# An antibody Fv against an ArsR-type helix-turn-helix domain

The target is an HTH ArsR-type domain-containing protein from the FCB group of bacteria, possibly a single domain of a longer chain. Its site is mostly helical, with short connecting loops, and mixes basic side chains with prolines, histidines and hydrophobic patches.

Target sequence: MRSVEEQCRILKAIGHPYRMEIILGLKKDGCSVTAIQKKLGIPQPTISHHLMVLKNLGILRNRRVGKKICYCVEMEEIKEILKLLAGD

Starting Fv: VH: QVQLQQPGAELVKPGASVKLSCKASGYSFYIYDTNWVKQRPGQGLEWIGNIIDEIYYEHYNEKFKNKATLTVDTSSSTAYMQLSSLTSDDSAVYYCANQFMQVLYWGQGTLVTVSA VL: DIVMTQAAPSVPVTPGESVSISCRSSKSLQQSSGFTFLYWFLQRPGQSPQLLIYRASERFSGVPDRFSGSGSGTAFTLRISRVEAEDVGVYYCLQQSTFLITFGAGTKLELK

Predicted starting complex, target first:
Amino acid sequence: MRSVEEQCRILKAIGHPYRMEIILGLKKDGCSVTAIQKKLGIPQPTISHHLMVLKNLGILRNRRVGKKICYCVEMEEIKEILKLLAGD
Amino acid sequence: QVQLQQPGAELVKPGASVKLSCKASGYSFYIYDTNWVKQRPGQGLEWIGNIIDEIYYEHYNEKFKNKATLTVDTSSSTAYMQLSSLTSDDSAVYYCANQFMQVLYWGQGTLVTVSA
Amino acid sequence: DIVMTQAAPSVPVTPGESVSISCRSSKSLQQSSGFTFLYWFLQRPGQSPQLLIYRASERFSGVPDRFSGSGSGTAFTLRISRVEAEDVGVYYCLQQSTFLITFGAGTKLELK
């Protein structure tokens, strides 16, 4: 079971609008940094930072697909939270 | 609109430290990247570093890595920069600039004067 | 580091004329998304920088249409048509293609 401190870090991380948009986009389509950056319109270093924050907390996992890195939502609790927020 | 409030001036002695503040209003503070920029009188702009939020590490221009320390307090919507071991070379205007989406919003700057 | 170069330190102008200010980068600023994170700012005397152009060519809200940005890759231009007295000041280009933000040295627009 996660500590309260870890729970708070996770909630703060998903409470950022860029990170929420990343998670929603990956839940739906999953894939490359380029697709996410096009949607958000922010510099590549900025998007790479947010992806790293989410990956280091275990919310996202990356894997190599051919020559590019793809990201997916790995943390099941986040998927459940998104269902509740969307009213699914 | 985002508005950034900075103190107008700080007078400090050589060897001391100063902590400059940048208070945001208008929107939620934690969604901004806070940048700090130095400008000596009659000279150009020099990026010091940025900080995104309390759970992310700061990025510094290598030139300022041992001079500046960036922090944020999201509950008060205030970013801070501490300058240490002040010398006359540190006398300048220091701007904060918050980035929201593709746009940078600038504070009015704080004039730091280091005077023996 | 990406070096930003504004070759002209100043440009004299008569009100009503058009002027162009150049900025070059040491590396391409285009990202794989197709966006170019190149900004133009005006700093009037005694004031903080004011955003004019973002993403190389997009005018910020409230900026008159006589200001336009163009260019790609490593070469960028700010054009000011029908210059007015309030346009005097120092114009800076800035890049954000890396997290290390860098500025041009500035180009001062002066009335003749």
């Amino acid at each position: 079971m996660r500590s309260v401190e870890e729970q708070c870090r996770i909630l703060k991380a998903i409470g950022h609008p860029y990170r929420m948009e990343i998670i929603l986009g990956l839940k739906k389509d999953g894939c490359s940094v380029t697709a996410i950056q096009k949607k958000l319109g922010i510099p590549q270093p900025t998007i790479s930072h947010h992806l790293m924050v989410l990956k280091n907390l275990g919310i996202l996992r990356n894997r190599r697909v051919g020559k590019k890195i793809c990201y997916c939502v790995e943390m099941e609790e986040i998927k459940e939270i998104l269902k509740l927020l969307a009213g699914d | 609109q985002v508005q950034l409030q900075q103190p107008g001036a700080e007078l400090v002695k050589p060897g001391a430290s100063v902590k400059l503040s940048c208070k945001a209003s208008g929107y939620s503070f934690y969604i901004y990247d806070t940048n700090w920029v130095k400008q000596r009188p009659g000279q150009g702009l020099e990026w010091i570093g940025n900080i995104i939020d309390e759970i992310y590490y700061e990025h510094y221009n290598e030139k300022f890595k041992n001079k500046a320390t960036l922090t944020v307090d999201t509950s008060s919507s205030t970013a801070y920069m501490q300058l240490s071991s002040l010398t006359s070379d540190d006398s300048a205007v220091y701007y904060c600039a918050n980035q929201f989406m593709q746009v940078l919003y600038w504070g009015q700057g704080t004039l730091v004067t280091v005077s023996a | 580091d990406i070096v930003m170069t504004q070759a002209a330190p100043s440009v004299p102008v008569t009100p009503g004329e058009s002027v162009s200010i150049s900025c070059r980068s040491s590396k391409s600023l285009q990202q794989s998304s197709g966006f170019t994170f190149l900004y133009w700012f005006l700093q009037r005397p005694g004031q903080s920088p004011q955003l004019l152009i973002y993403r190389a060519s997009e005018r910020f809200s409230g900026v008159p249409d006589r200001f336009s940005g163009s260019g790609s890759g490593t070469a960028f231009t700010l054009r000011i048509s029908r210059v007015e007295a309030e346009d005097v000041g120092v114009y800076y280009c800035l890049q954000q293609s890396t997290f290390l933000i860098t500025f041009g040295a500035g180009t001062k627009l002066e009335l003749k």

Binder residues carry H: for the heavy chain or L: for the light, and are numbered sequentially along each chain rather than by an antibody scheme. Unprefixed residues belong to the target. All structures and binding effects here are predicted, not measured.

At the start, the heavy chain covers the stretch from Lys12 to Arg19 and the helix bearing His49, Met52 and Val53. The light chain lies mainly over Gln37 to Pro45, including the Gly41–Pro43 loop. Each trial alters the running best, initially this starting design.

## The light-chain loops and the heavy-chain face

Trial 1 puts isoleucine in place of L:Phe35 and glycine in place of L:Ser97. The pair is predicted to reduce affinity for the target. L:Phe35 rests against Lys38 and Gly41, while L:Ser97 only grazes Pro45. The variant has no dependable pose, so its contacts cannot be read. A branched isoleucine may cover the exposed backbone at Gly41 less well than a flat ring, and glycine may loosen CDR-L3.

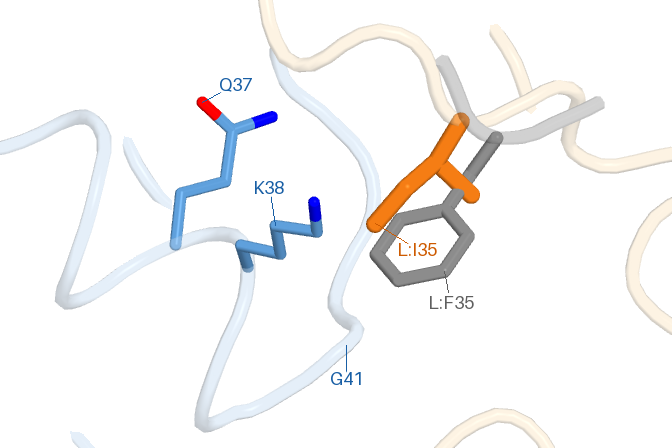
Isoleucine in place of L:Phe35 near Gln37, Lys38 and Gly41, with the old side chain gray, the new one orange and target residues blue. These views use one predicted model apiece and draw its polar contacts as dashes; only those that persist from model to model count as bonds in the text.

For trial 2, with leucine in place of H:Ile31, asparagine in place of H:Asp33 and threonine in place of H:Asp53, predicted binding is lower. H:Ile31 sits on Pro17, H:Asp33 skims Thr46, and H:Asp53 forms a salt bridge with Arg19. The variant cannot be placed reliably. Removing acids opposite a basic site is a plausible cost, though the swaps are not separated.

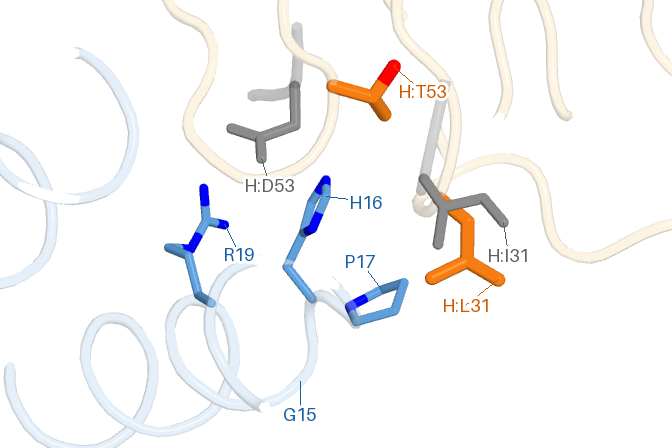
Leucine in place of H:Ile31 and threonine in place of H:Asp53, laid onto the earlier pose near His16, Pro17 and Arg19.

With lysine in place of H:Tyr56 and asparagine in place of L:Ser33 in trial 3, the modelled interaction is undermined. The tyrosine lies across His49, Met52 and Val53, and the serine meets Gln37. The new pose is uncertain, but I suspect a charged amine suits that largely hydrophobic patch poorly.

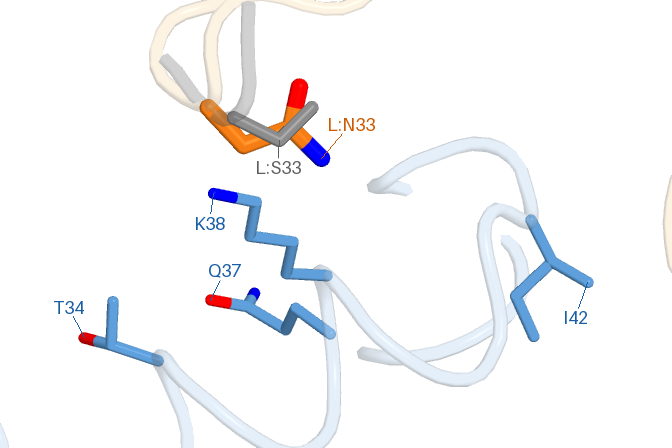
Asparagine in place of L:Ser33, with Thr34, Gln37, Lys38 and Ile42.

Trial 4 brings histidine in place of H:Tyr56 and tyrosine in place of L:Phe37. These swaps reduce predicted affinity. Both keep a ring, yet no convincing pose emerges. L:Phe37 fits against Gly41, Ile42 and Pro43, where an added hydroxyl might lack room or a partner. The smaller, more polar histidine could also be responsible.

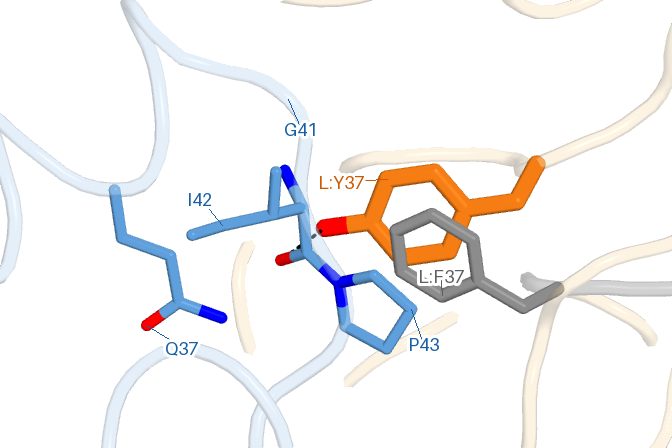
Tyrosine in place of L:Phe37, beside Gly41, Ile42 and Pro43.

## Around the Gly41–Pro45 stretch

For trial 5, with phenylalanine in place of H:Leu104 and glutamate in place of L:Gln31, computed binding is higher. Neither residue at H:104 makes a lasting target contact. L:Glu31 keeps the glutamine's packing and backbone hydrogen bond at Gln44, adds packing on Pro43 and gives up the hydrogen bond to Gln37. H:Gln102 also loses its bond to the Gly41 backbone. These contacts do not readily explain the gain; an extra acid may complement the basic target, or the phenylalanine may brace CDR-H3. Both swaps enter the running best.

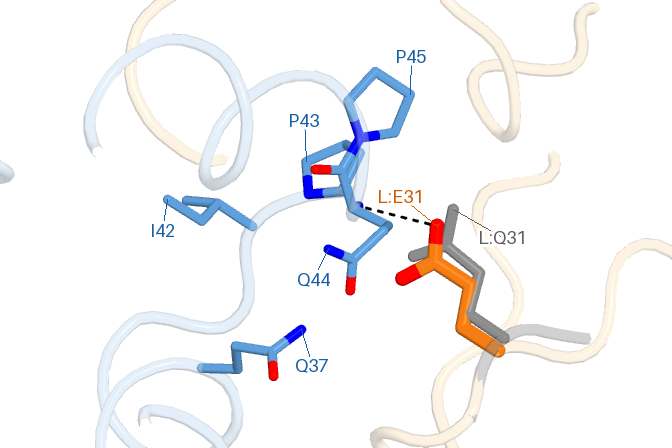
Glutamate in place of L:Gln31, with Gln37, Pro43 and Gln44.

With glycine in place of L:Arg55 and methionine in place of L:Phe99 in trial 6, the interaction is predicted to weaken. The arginine only brushes Gly41, while the phenylalanine lies on Pro45. The variant lacks a trustworthy pose. Both swaps add flexibility, which might cost something, but neither can be singled out.

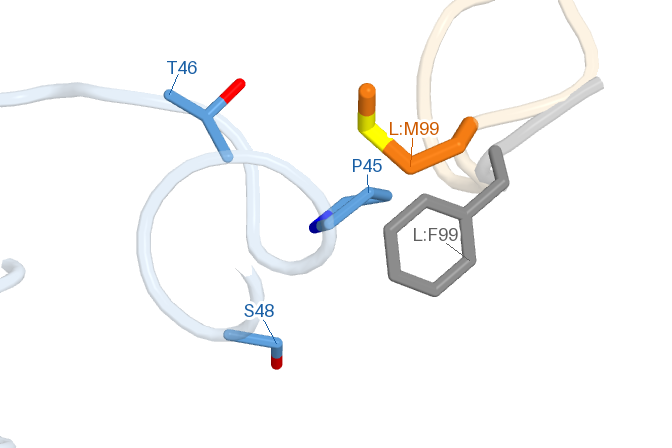
Methionine in place of L:Phe99, laid onto the earlier pose near Pro45, Thr46 and Ser48.

Trial 7 places leucine at L:Phe35 and asparagine at L:Thr98. Together they reduce the computed affinity. Leucine makes only glancing contact with Gln37 and Lys38, where the ring lay on Lys38 and Gly41. Position L:98 grazes Pro45 either way. The lost packing is therefore the likelier cause, and it echoes trial 1.

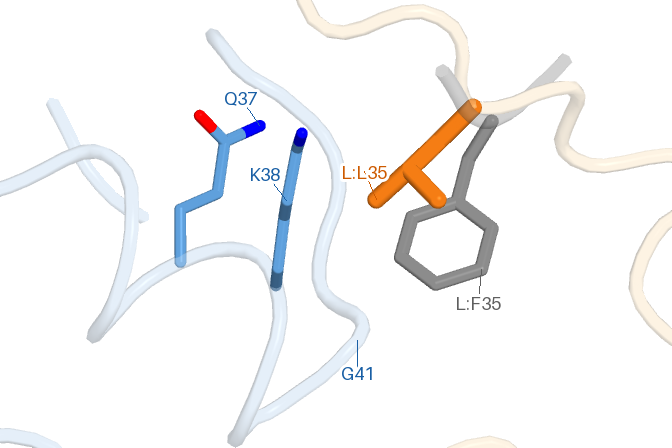
Leucine in place of L:Phe35, near Gln37, Lys38 and Gly41.

For trial 8, with serine in place of H:Tyr30, leucine in place of L:Phe35 and lysine in place of L:Phe37, predicted binding is much lower. H:Tyr30 packs against His16 and hydrogen-bonds to Arg19 and the Lys12 backbone, while the phenylalanines together cover Gly41 and its neighbours. No reliable pose remains. Stripping rings from both ends of the interface, and adding positive charge, probably compounds the damage.

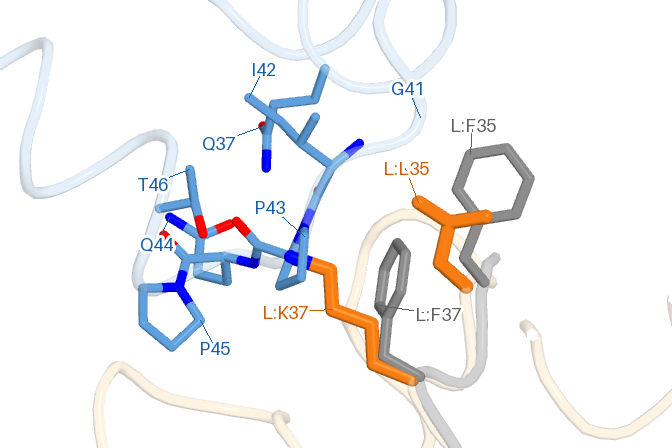
Lysine in place of L:Phe37 and leucine in place of L:Phe35, laid onto the earlier pose near Gln37 and Gly41 to Thr46.

## The Lys12–Arg19 patch and the interface rim

With lysine in place of H:Glu54 and methionine in place of L:Phe99 in trial 9, the modelled interaction suffers. Methionine still packs against Pro45, as the phenylalanine does. The glutamate's salt bridge and packing with Lys12 vanish, however, and the lysine finds no steady partner. Like charges now face each other, which makes the reversal the more likely culprit.

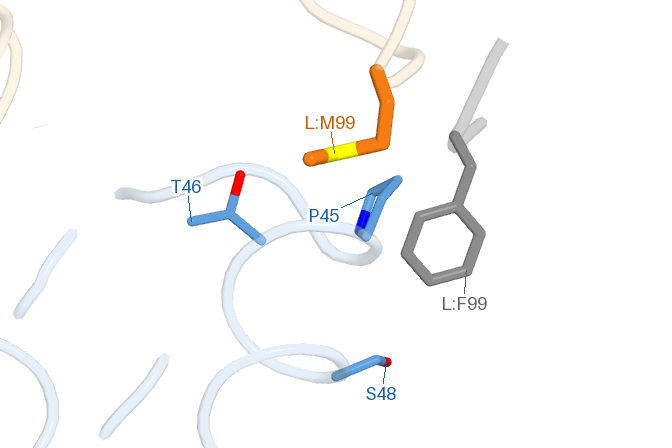
Methionine in place of L:Phe99, with Pro45, Thr46 and Ser48.

Trial 10 combines threonine in place of H:Tyr30, phenylalanine in place of H:Ile31 and leucine in place of L:Gln96. The combination is about neutral for predicted affinity, and is not kept. Threonine loses the tyrosine's hydrogen bonds and scarcely reaches His16, but H:Phe31 covers His16 as well as Pro17. Leucine meets Pro43 just as the glutamine does. A gain at H:31 may offset a loss at H:30, or both may be small.

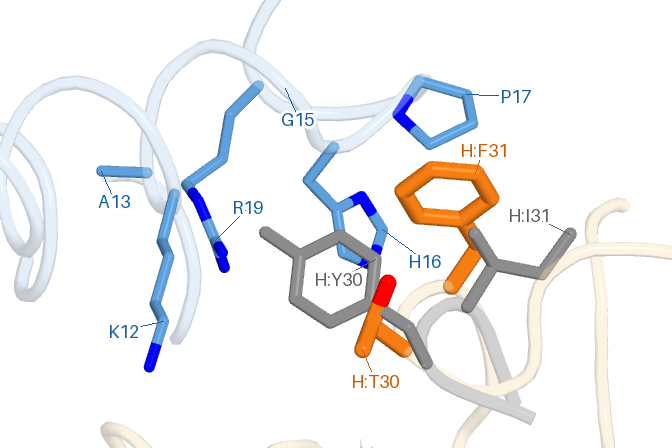
Phenylalanine in place of H:Ile31 and threonine in place of H:Tyr30, near Lys12, His16, Pro17 and Arg19.

For trial 11, with leucine in place of H:Tyr57, phenylalanine in place of L:Glu31 and methionine in place of L:Phe99, computed binding is sharply lower. In the running best, H:Tyr57 lies on His49 and Met52, and L:Glu31 bonds to the Gln44 backbone. The variant's pose is unresolved. A phenyl side chain cannot hydrogen-bond as glutamate does, and leucine offers less surface than tyrosine, so either change could matter. The methionine has also accompanied milder losses, so it probably does not explain this one alone.

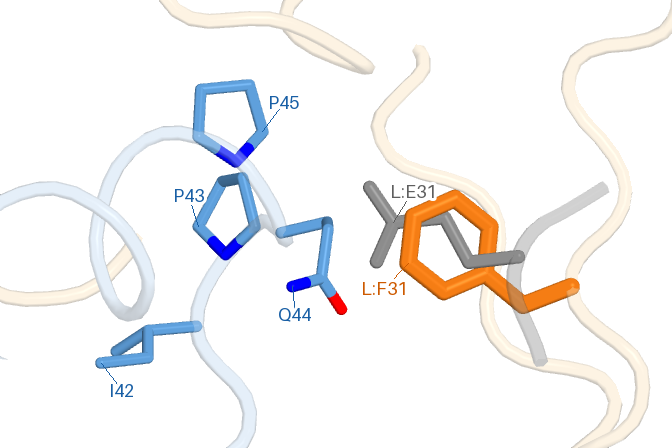
Phenylalanine in place of L:Glu31, laid onto the earlier pose beside Ile42, Pro43, Gln44 and Pro45.

## The His49 helix and neighbouring surfaces

With tyrosine in place of H:Ile52 and leucine in place of H:Phe100 in trial 12, the predicted interaction is essentially undisturbed. Tyrosine extends the contact with His49 to Thr46. Leucine, though, only grazes Tyr18, where the phenylalanine packed on both Pro17 and Tyr18. Elsewhere, H:Ile55 picks up Val53 and H:Gln102 settles on Gly41. Gains and losses may cancel, and the running best stands.

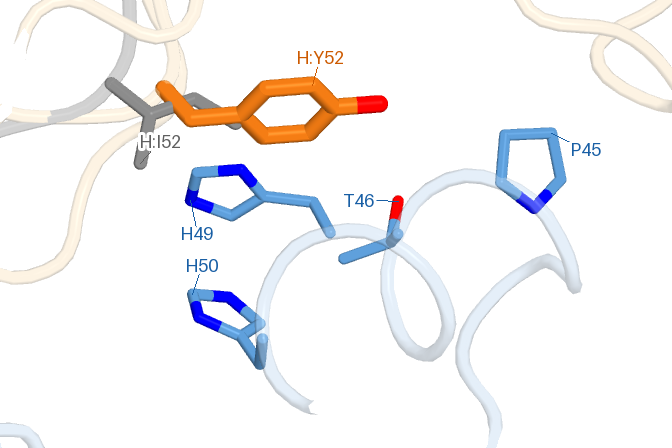
Tyrosine in place of H:Ile52, with Pro45, Thr46, His49 and His50.

Trial 13 has threonine in place of H:Asp33, arginine in place of H:His59 and proline in place of L:Phe37. These swaps greatly reduce predicted affinity. The aspartate is only a faint contact for Thr46 and the histidine has no stable partner, whereas L:Phe37 covers Gly41 to Pro43. No credible pose is found. Proline removes the ring and may distort the backbone, while the other swaps make the binder more positive against a basic site.

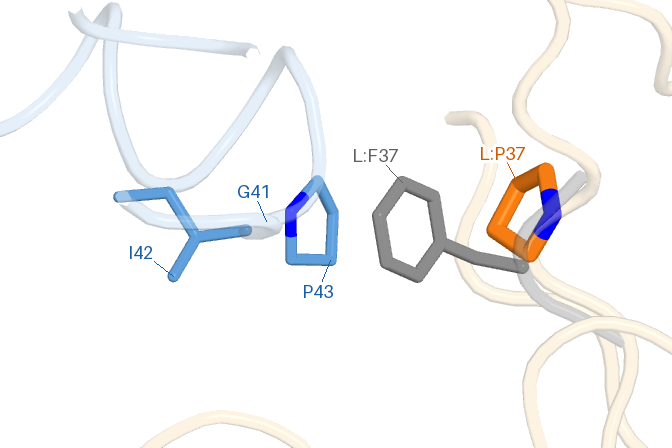
Proline in place of L:Phe37, laid onto the earlier pose at Gly41, Ile42 and Pro43.

For trial 14, with threonine in place of both H:Tyr30 and H:Ile52, modelled binding is roughly steady, so neither swap is kept. H:Thr52 still packs against His49, but H:Thr30 loses the tyrosine's contacts with Lys12, His16 and Arg19. With no new ring to compensate, this suggests that H:Tyr30 contributes less than its hydrogen bonds imply.

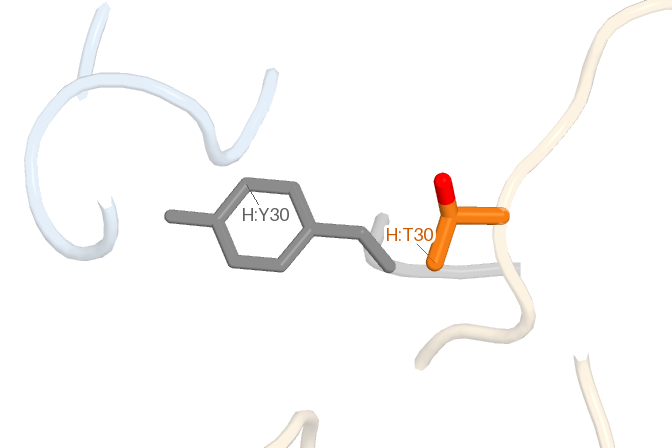
Threonine in place of H:Tyr30, with the old binder laid onto the new pose and no target residue close enough to draw.

## Tyr18 and the His16–Pro17 corner

With tyrosine in place of both H:Ile52 and H:Met101 in trial 15, the predicted interaction is reinforced. H:Tyr52 again spans Thr46 and His49. H:Tyr101 retains the methionine's backbone hydrogen bond and packing with Tyr18, and also reaches Leu40 and Ile42, apparently filling a hydrophobic recess. The gain comes despite loss of the salt bridge between H:Glu54 and Lys12. Neither tyrosine is tested alone, and both join the running best.

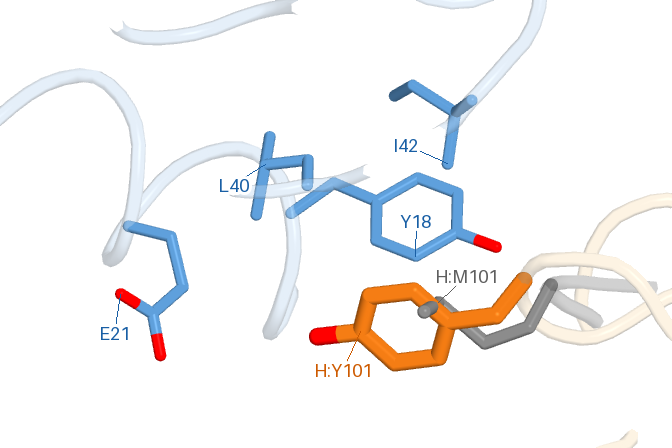
Tyrosine in place of H:Met101, among Tyr18, Glu21, Leu40 and Ile42.

Trial 16 puts leucine in place of H:Tyr101 and arginine in place of L:Phe35. The pair is predicted to reduce affinity severely. Leucine holds the Tyr18 contacts but falls short of Leu40 and Ile42. Arginine packs on Lys38 and bonds to its backbone, yet abandons Gly41 and brings like charges together. H:Glu54 regains its salt bridge to Lys12 and L:Glu31 bonds to Gln37, without rescuing the design. I infer that ring packing is worth more here than these polar contacts.

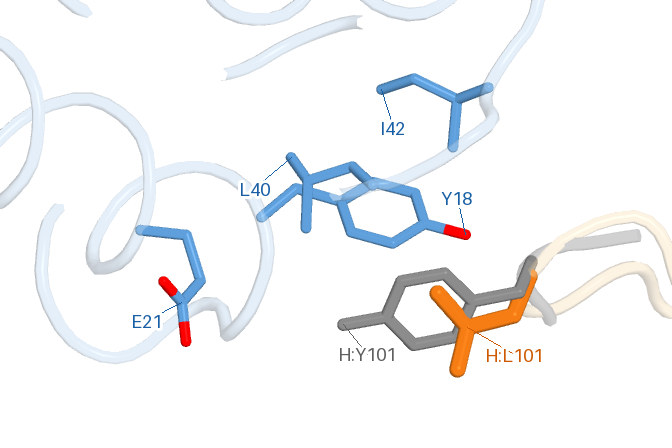
Leucine in place of H:Tyr101, with Tyr18, Glu21, Leu40 and Ile42.

For trial 17, with phenylalanine in place of H:Ile31, glycine in place of H:Tyr56 and alanine in place of L:Phe99, predicted binding is higher. By now neither H:Ile31 nor H:Tyr56 holds a steady contact. H:Phe31 packs on Pro17 and makes a backbone hydrogen bond to His16. The glycine skims His49 and Val53, and the alanine keeps only a trace of the Pro45 contact. Meanwhile H:Tyr30 bonds to the Lys12 backbone, H:Glu54 recovers its salt bridge, and H:His59 bonds to His49. Shedding bulk may let the heavy chain seat better, though no swap is isolated. All three are kept.

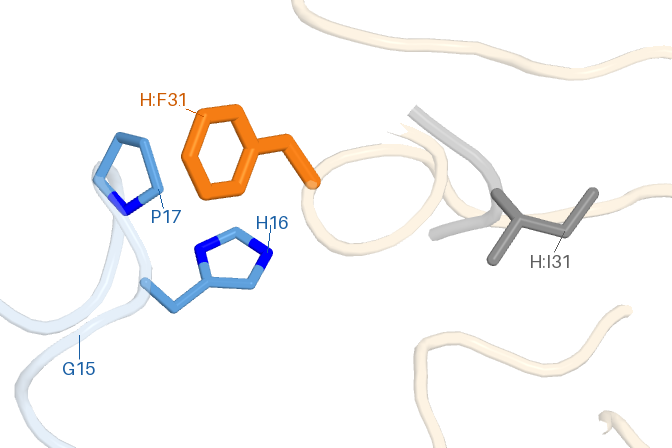
Phenylalanine in place of H:Ile31 beside Gly15, His16 and Pro17, with the old binder laid onto the new pose.

## The assembled interface

The trial 17 design is the best overall, carrying H:Phe31, H:Tyr52, H:Gly56, H:Tyr101, H:Phe104, L:Glu31 and L:Ala99. Its predicted binding is far better than at the start, although confidence in the modelled interface is only moderate.

Final Fv: VH: QVQLQQPGAELVKPGASVKLSCKASGYSFYFYDTNWVKQRPGQGLEWIGNIYDEIGYEHYNEKFKNKATLTVDTSSSTAYMQLSSLTSDDSAVYYCANQFYQVFYWGQGTLVTVSA VL: DIVMTQAAPSVPVTPGESVSISCRSSKSLQESSGFTFLYWFLQRPGQSPQLLIYRASERFSGVPDRFSGSGSGTAFTLRISRVEAEDVGVYYCLQQSTALITFGAGTKLELK

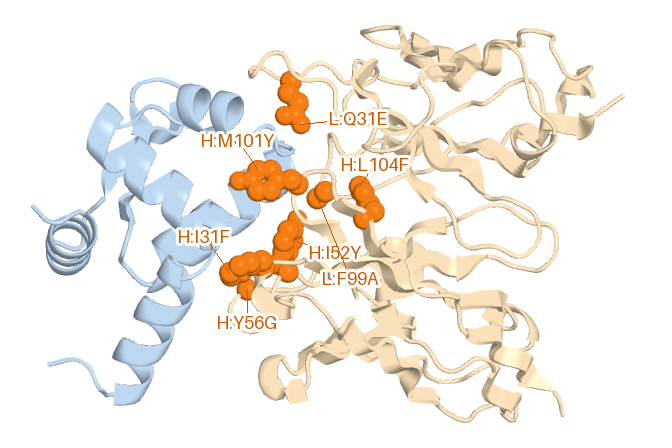
The final complex, with the target pale blue, the binder pale orange and side chains that differ from the start as orange spheres.

## What this target wants from a binder

The predictions favor aromatic rings over the target's loops and hydrophobic patches. L:Phe35 and L:Phe37 cover Lys38 and Gly41 to Pro43, and every variant replacing either fares worse, though always alongside other swaps. H:Tyr101 bridges Tyr18, Leu40 and Ile42, while H:Phe31 and H:Phe100 flank Pro17. H:Tyr52 and H:Tyr57 hold the His49 helix, helped by hydrophobic H:Ile55 and a hydrogen bond from H:His59.

They also favor acids: H:Asp53 opposite Arg19, H:Glu54 opposite Lys12, and L:Glu31 by the Gln44 backbone. Bulk is not needed everywhere, since H:30 and H:52 tolerate threonine, and the best design has small residues at H:56 and L:99.

The changes to avoid, on these predictions, are new lysines or arginines facing the site, removal of the CDR-H2 acids, and smaller or more polar side chains at L:35, L:37 and H:101.